A tryptophan on a β-strand, with valines and arginines around it, marks this site on a putative gamma-glutamylcyclotransferase from Croceicoccus. The binder is a helical miniprotein of 82 residues. Every structure and outcome here is a prediction, with no measured affinity behind it.

The target, possibly a single domain of the protein: MLRHLFLYGTLQADTDTPMARWLAPKLRRAHRASLAGRLIAVASRGGYYPALMTVGDHRRVQGTLVQAALSPRDWRILDRYEGAEYRRERVWVRAPDGVVRADVYRWAGARPPGTVPIWHGDFPQWLAERGASPYRGS

The starting binder: MSEIEELIKVMKKYLKKLQEAMKQNKDEDIYDILEEFQEEISKILDKNENDDLEDIIEDFGDFIDKMIKEYFEKKKKEEEEQ

Predicted starting complex, target first:
Amino acid sequence: MLRHLFLYGTLQADTDTPMARWLAPKLRRAHRASLAGRLIAVASRGGYYPALMTVGDHRRVQGTLVQAALSPRDWRILDRYEGAEYRRERVWVRAPDGVVRADVYRWAGARPPGTVPIWHGDFPQWLAERGASPYRGS
Amino acid sequence: MSEIEELIKVMKKYLKKLQEAMKQNKDEDIYDILEEFQEEISKILDKNENDDLEDIIEDFGDFIDKMIKEYFEKKKKEEEEQ
């Protein structure tokens, strides 16, 4: 069954992470899209990952809206990859052909220390600007 | 006011706004209304640890999504008839 999924972090193809490569063949139709919210970057030993902290803020988070052809096992793999600090939620996303309700992983844990706001809301662009590497796995 | 009553009040407010925007063919307002609604819902959820609220929001969201899809399908059909 196809579900809309909004990708804003290390699952996006242009981050070239192992999980993004695993996910790519399961995706159909990709469009640039956005939602209202606040994005931060979190440093880890293996690179940076983003956290969507607030939905419905005045700021925009840029990302990729996809149709995901995922089995129940595939969804469990994604949920496990994102981890307990993220909650999968349904939100409305602004896409070129209108508004679409999609799954997104929002930060639901305690605020991590040493975070940096991503004011323009585009995580791959933020990485490129800093010459930084994305978090590549657990 | 209970958190459920607060949620229902917000849901009624934004449903009315959405229906008015659709009646007036103000499609860009639909996007703004939905984003405002999401912000208000986020505030309620941040203040309340109640799984019933999340279930209600999900059901209402599905209803709103269907209504939006039907609105744009109707507009597409009308354009094809011209």

At the outset, the binder's Leu34, Phe37 and Gln38 (second helix) and Ile64 (third helix) gather around target Trp92, while acidic binder residues pair with target Arg60, Arg90, Arg94 and Arg101. Each round changes the parent sequence, meaning the best design so far.

We begin with glutamate 39 to leucine and glutamate 49 to arginine, together a predicted improvement on the parent sequence. Leu39, in the second helix, rests against target Gly56 as the glutamate did. Loop position 49 had no lasting contact, but its arginine forms a salt bridge with target Glu89 and leans on Arg87, despite the positive charge of Arg87 and nearby Arg106. Either change could be responsible, and both are carried forward.

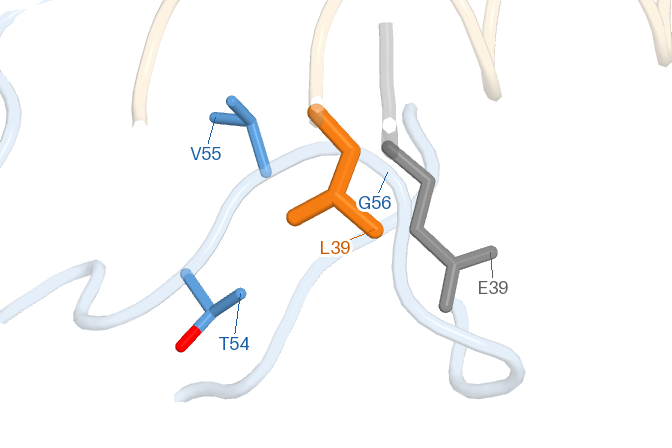
Glutamate 39 to leucine near target Thr54, Val55 and Gly56, with the old side chain gray, the new one orange and target residues blue. Only one of the repeated predictions is pictured each time, with dashes for its possible hydrogen bonds; the discussion ignores those that don't recur across predictions.

The next variant combines glutamate 58 to glutamine with aspartate 65 to tyrosine, and the computed verdict is inconsequential. In the third helix, position 58 trades salt bridges to target Arg90 and Arg101 for packing and hydrogen bonds involving the backbone. Tyr65 lies against target Trp92 and Arg101 but lacks the aspartate's hydrogen bond to Trp92. Gains and losses may cancel, and neither change is kept.

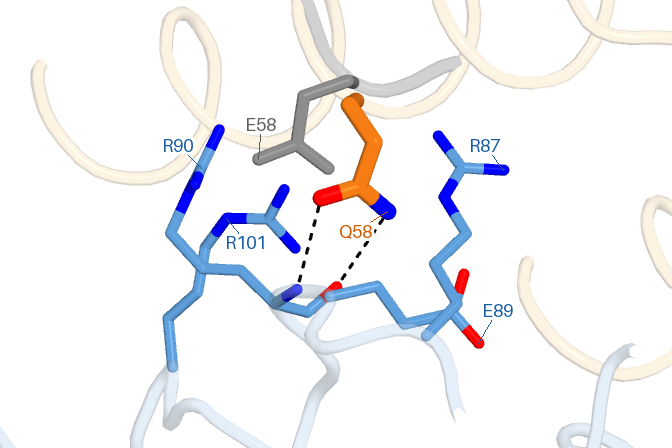
Glutamate 58 to glutamine, with the old binder laid onto the new pose, near target Arg87, Glu89, Arg90 and Arg101.

With glutamine 38 to methionine and arginine 49 to glutamate, predicted binding falls far below the parent's. Gln38 touched target Val55, Val91 and Trp92 and hydrogen-bonded to the Trp92 backbone, which methionine's side chain is poorly equipped to do. Glutamate at 49 cannot keep the bridge to target Glu89. The variant has no reliable placement on the target, so we cannot read new contacts or divide the blame.

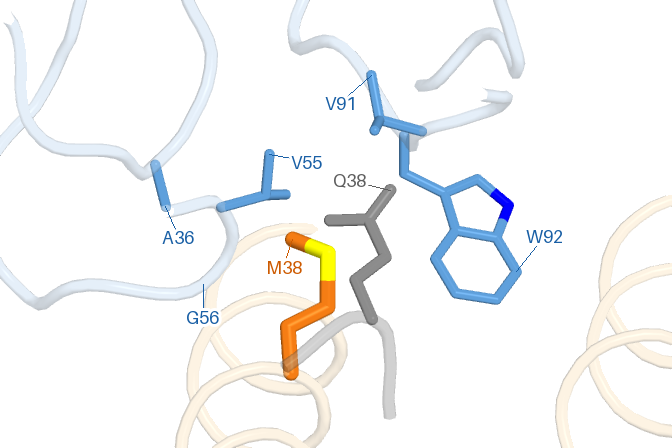
Glutamine 38 to methionine near target Val55, Val91 and Trp92.

Glutamine 38 to asparagine, on its own, is a large predicted improvement. Asparagine keeps the amide on a side chain one carbon shorter, preserving the same packing and the hydrogen bond to the target's Trp92 backbone. Binder Leu39 now reaches target Val55, and binder Ser42 hydrogen-bonds to target Arg106. Perhaps the shorter reach lets the helix sit more snugly. Asn38 joins the parent sequence.

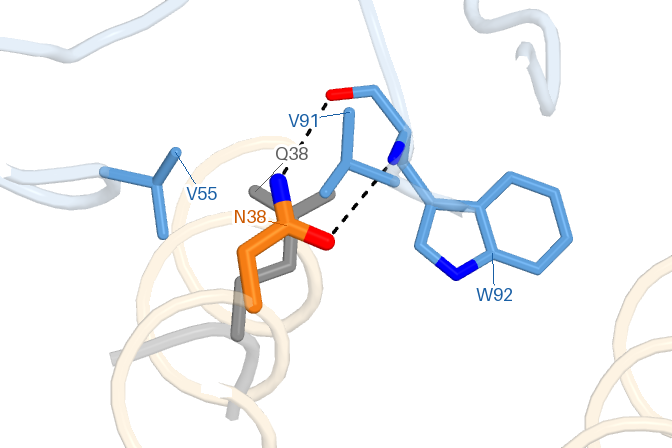
Glutamine 38 to asparagine beside target Val55, Val91 and Trp92.

For glutamate 35 to aspartate, the computed verdict is beneficial. In the parent, this second-helix glutamate touches target Ala36 and pairs with Arg60. Aspartate does both and also bridges to target Arg94, which binder Glu28 releases. Further along, binder Leu39 and Ser42 meet target Thr54, and Ser42 hydrogen-bonds to target Glu89. The shorter acid seems better placed between the arginines, and it is kept.

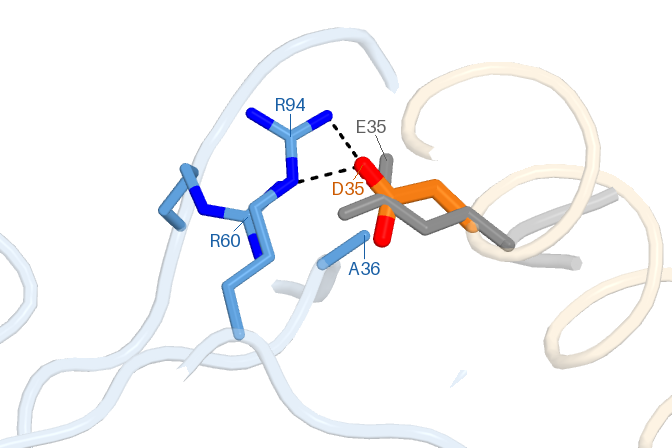
Glutamate 35 to aspartate among target Ala36, Arg60 and Arg94.

Changing tyrosine 31 to tryptophan and isoleucine 64 to valine sends predicted binding sharply down. Trp31 keeps the tyrosine's contacts with target Arg94 and Val99 and adds Gly98, while Val64 still touches target Trp92. However, binder Leu39 and Ser42 leave target Thr54, and Ser42 loses its bond to Glu89. The larger ring might displace the helix, or the smaller valine might cover Trp92 less well. We keep the parent.

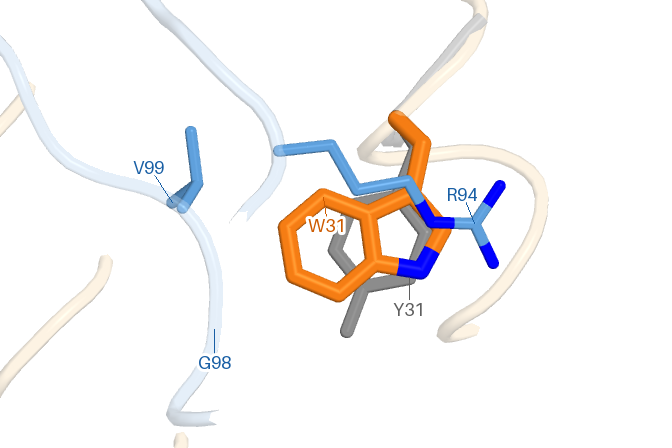
Tyrosine 31 to tryptophan beside target Arg94, Gly98 and Val99.

Glutamate 58 to tryptophan is a large predicted regression. The ring lies against target Arg90 and a backbone hydrogen bond forms with Arg101, but the salt bridges to these arginines vanish, as does binder Ser42's bond to target Glu89. Glutamine also gave up those bridges with little effect, although in an earlier parent and alongside another change. Bulk may therefore matter here as well as charge.

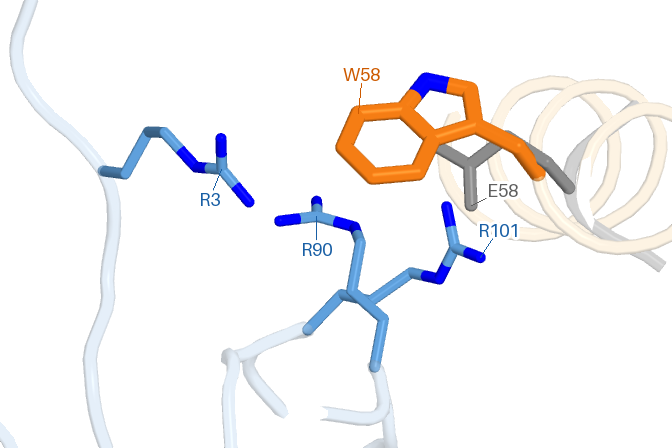
Glutamate 58 to tryptophan near target Arg3, Arg90 and Arg101.

The isoleucine 68 to leucine variant is judged inconsequential for predicted binding. This third-helix isoleucine only grazes target Trp92 and Val99. Leucine meets Trp92 more fully, while binder Leu45 loses touch with target Glu89. The rearrangement brings no net benefit and is not kept.

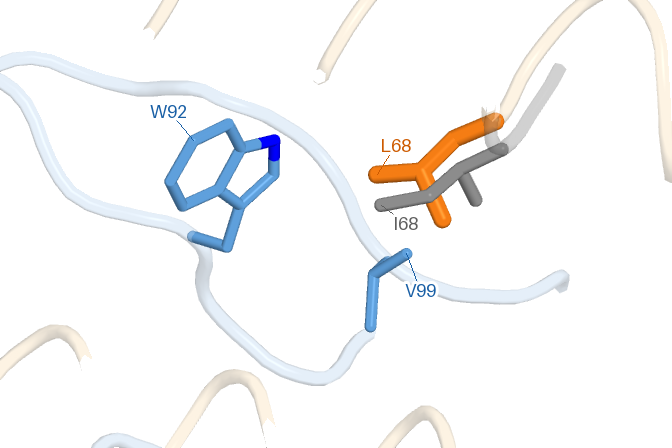
Isoleucine 68 to leucine near target Trp92 and Val99.

Aspartate 32 to glutamate leaves predicted binding flat. The second-helix aspartate forms a salt bridge with target Arg94, whereas the longer glutamate merely brushes it. The bridge may be dispensable because binder Asp35 also serves that arginine.

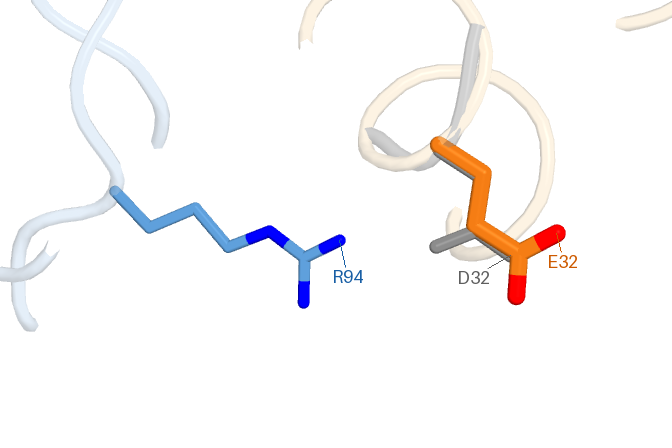
Aspartate 32 to glutamate beside target Arg94.

Leucine 39 to alanine makes no predicted difference relative to the parent sequence. Leucine's contact with target Thr54 gives way to a faint approach to Val55 and Gly56, and binder Ser42 loses its packing against Thr54 and Arg106. Removing most of the side chain costs little, suggesting that it carries little of the interface.

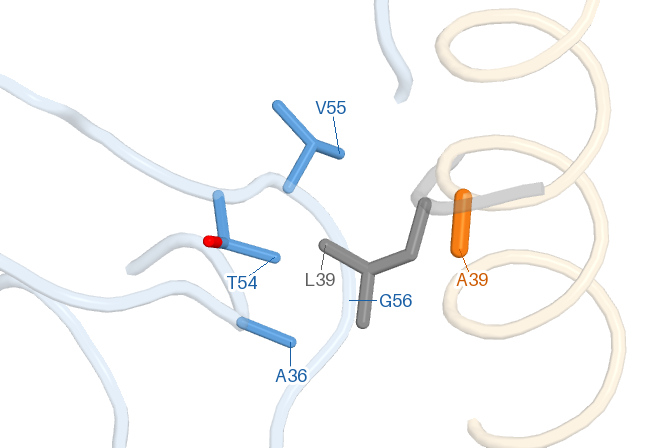
Leucine 39 to alanine near target Ala36, Thr54, Val55 and Gly56.

For lysine 76 to arginine, the computed effect is negligible. Neither side chain at this third-helix position holds a contact with the target, and the charge stays the same.

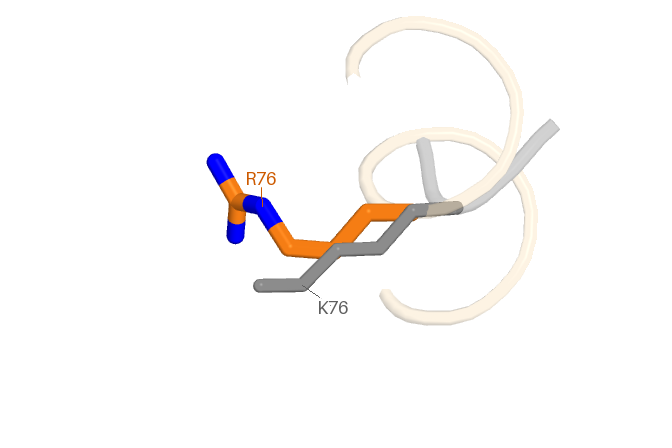
Lysine 76 to arginine, with no target residue close enough to draw.

With leucine 39 to phenylalanine, predicted binding stays level. The ring extends the contact from target Thr54 to Val55 and Gly56. Since alanine, leucine and phenylalanine fare alike, this loop appears to have room for bulk without rewarding it. Leu39 stays.

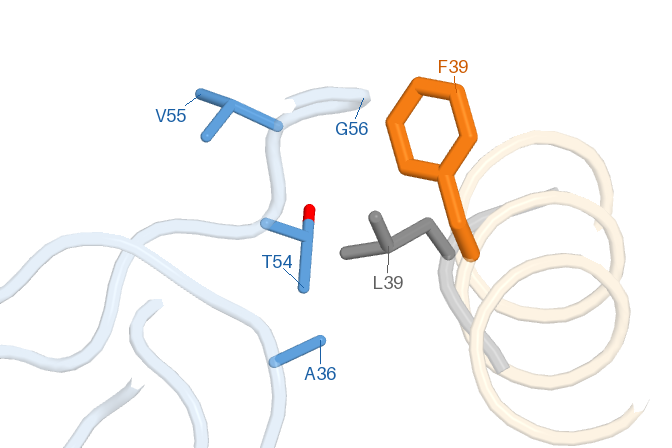
Leucine 39 to phenylalanine near target Ala36, Thr54, Val55 and Gly56.

Serine 42 to tyrosine is a predicted regression from the parent sequence. In the second helix, serine touches target Thr54 and hydrogen-bonds to Glu89 and Arg106. Tyrosine lies against these residues and Val91 but makes neither hydrogen bond. Its hydroxyl sits much farther from the helix, and the added packing apparently fails to replace the polar contacts.

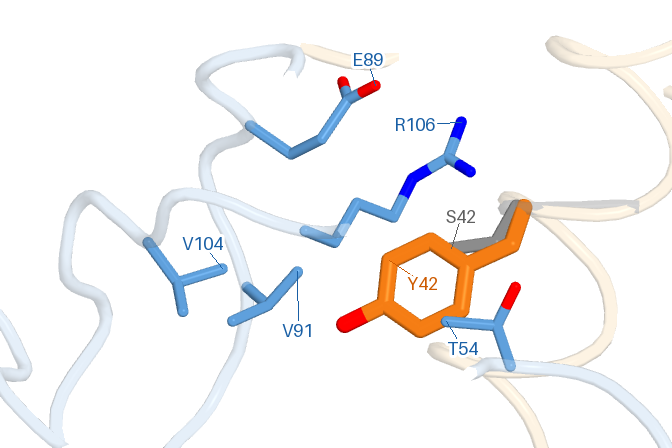
Serine 42 to tyrosine among target Thr54, Glu89, Val91, Val104 and Arg106.

Asparagine 38 to leucine, paired with arginine 49 to glutamate, is computed to be strongly detrimental. No dependable complex emerges, so the new contacts are unknown. Leucine resembles asparagine in shape but has no amide to bond with the target's Trp92 backbone, and glutamate cannot bridge to target Glu89. As in the methionine round, the two changes cannot be separated.

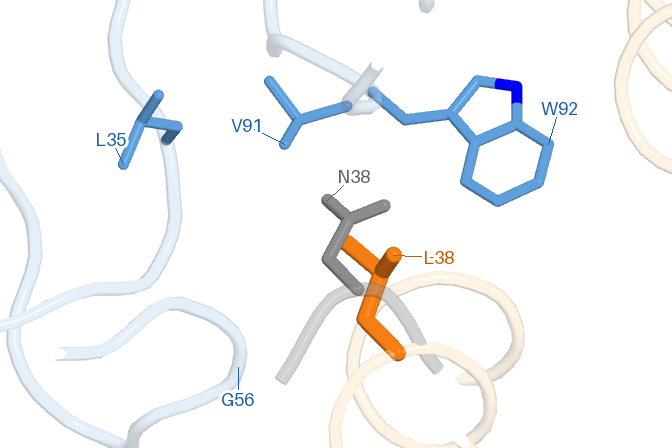
Asparagine 38 to leucine near target Leu35, Gly56, Val91 and Trp92.

Aspartate 32 to alanine together with arginine 49 to glutamate leaves predicted binding about where it was. Ala32 loses the bridge to target Arg94, and Glu49 holds no contact in place of the arginine's with target Arg87 and Glu89. Neither change is kept, but Glu49 is evidently tolerable here. That points to position 38 as the likelier cause of the two collapses, although neither hydrophobic replacement was tried alone.

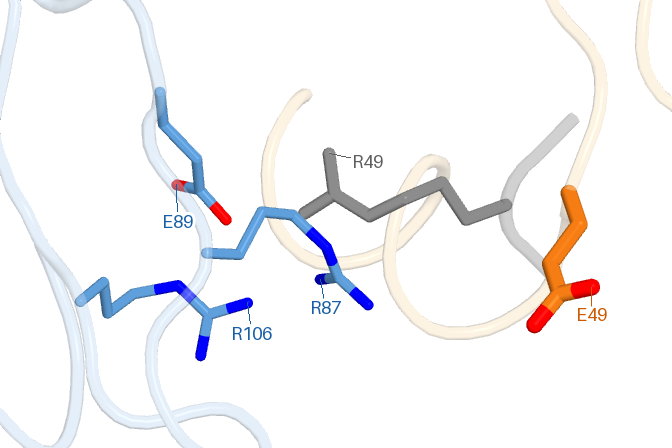
Arginine 49 to glutamate near target Arg87, Glu89 and Arg106.

Combining aspartate 32 to glutamate with isoleucine 68 to leucine gives no predicted advance on the parent sequence. Glu32 again gives up the bridge to target Arg94, and Leu68 again sits more firmly against target Trp92. These changes are as neutral together as apart.

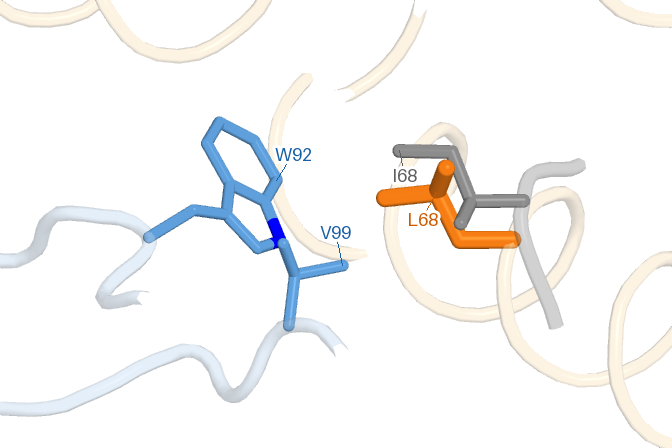
Isoleucine 68 to leucine, in the paired variant, near target Trp92 and Val99.

For arginine 49 to lysine, the computed verdict is inconsequential. Lysine keeps the charge but loses the contacts with target Arg87 and Glu89. The arginine's bridge may be worth little because it also brings positive charge near target Arg87 and Arg106.

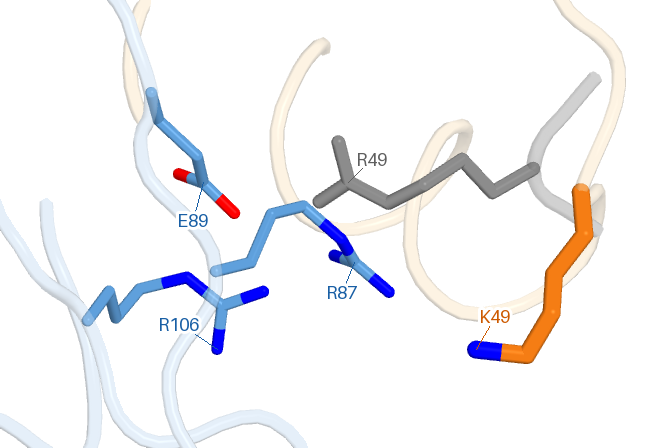
Arginine 49 to lysine near target Arg87, Glu89 and Arg106.

The best design overall carries Asp35, Asn38, Leu39 and Arg49. It is predicted to bind far better than the starting binder, and its interface is modelled with confidence.

The final sequence: MSEIEELIKVMKKYLKKLQEAMKQNKDEDIYDILDEFNLEISKILDKNRNDDLEDIIEDFGDFIDKMIKEYFEKKKKEEEEQ

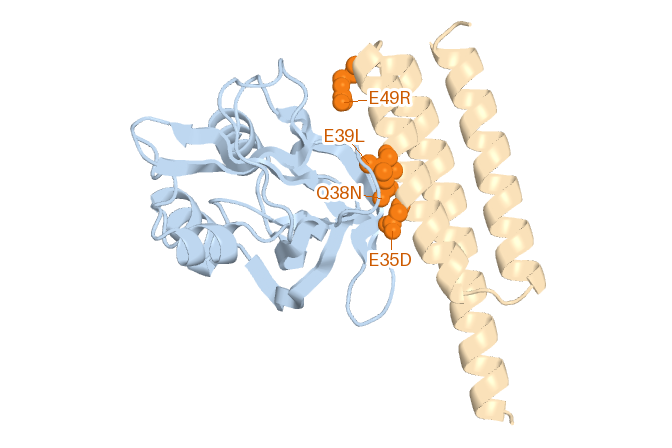
The whole final complex, with the target pale blue, the binder pale orange and side chains that differ from the start as orange spheres.

The predictions favor short polar side chains along the binder's second helix: asparagine at 38 to bond with the target's Trp92 backbone, aspartate at 35 between target Arg60 and Arg94, and serine at 42 between target Glu89 and Arg106. Binder Leu34, Phe37 and Ile64 provide hydrophobic cover for Trp92, and Tyr31 lies against target Arg94 and Val99. Binder Glu58, Asp62 and Asp46 supply acids for target Arg90, Arg101 and Arg106. The cover and these acids are features of the model whose individual worth is mostly untested.

Binder positions 32, 39, 49, 68 and 76 tolerate the alternatives tried. The predictions argue against tyrosine at 42, tryptophan at 58, the pairing of Trp31 with Val64 and, less certainly, a hydrophobic residue at 38. On this target, they favor a well-placed polar group over extra bulk.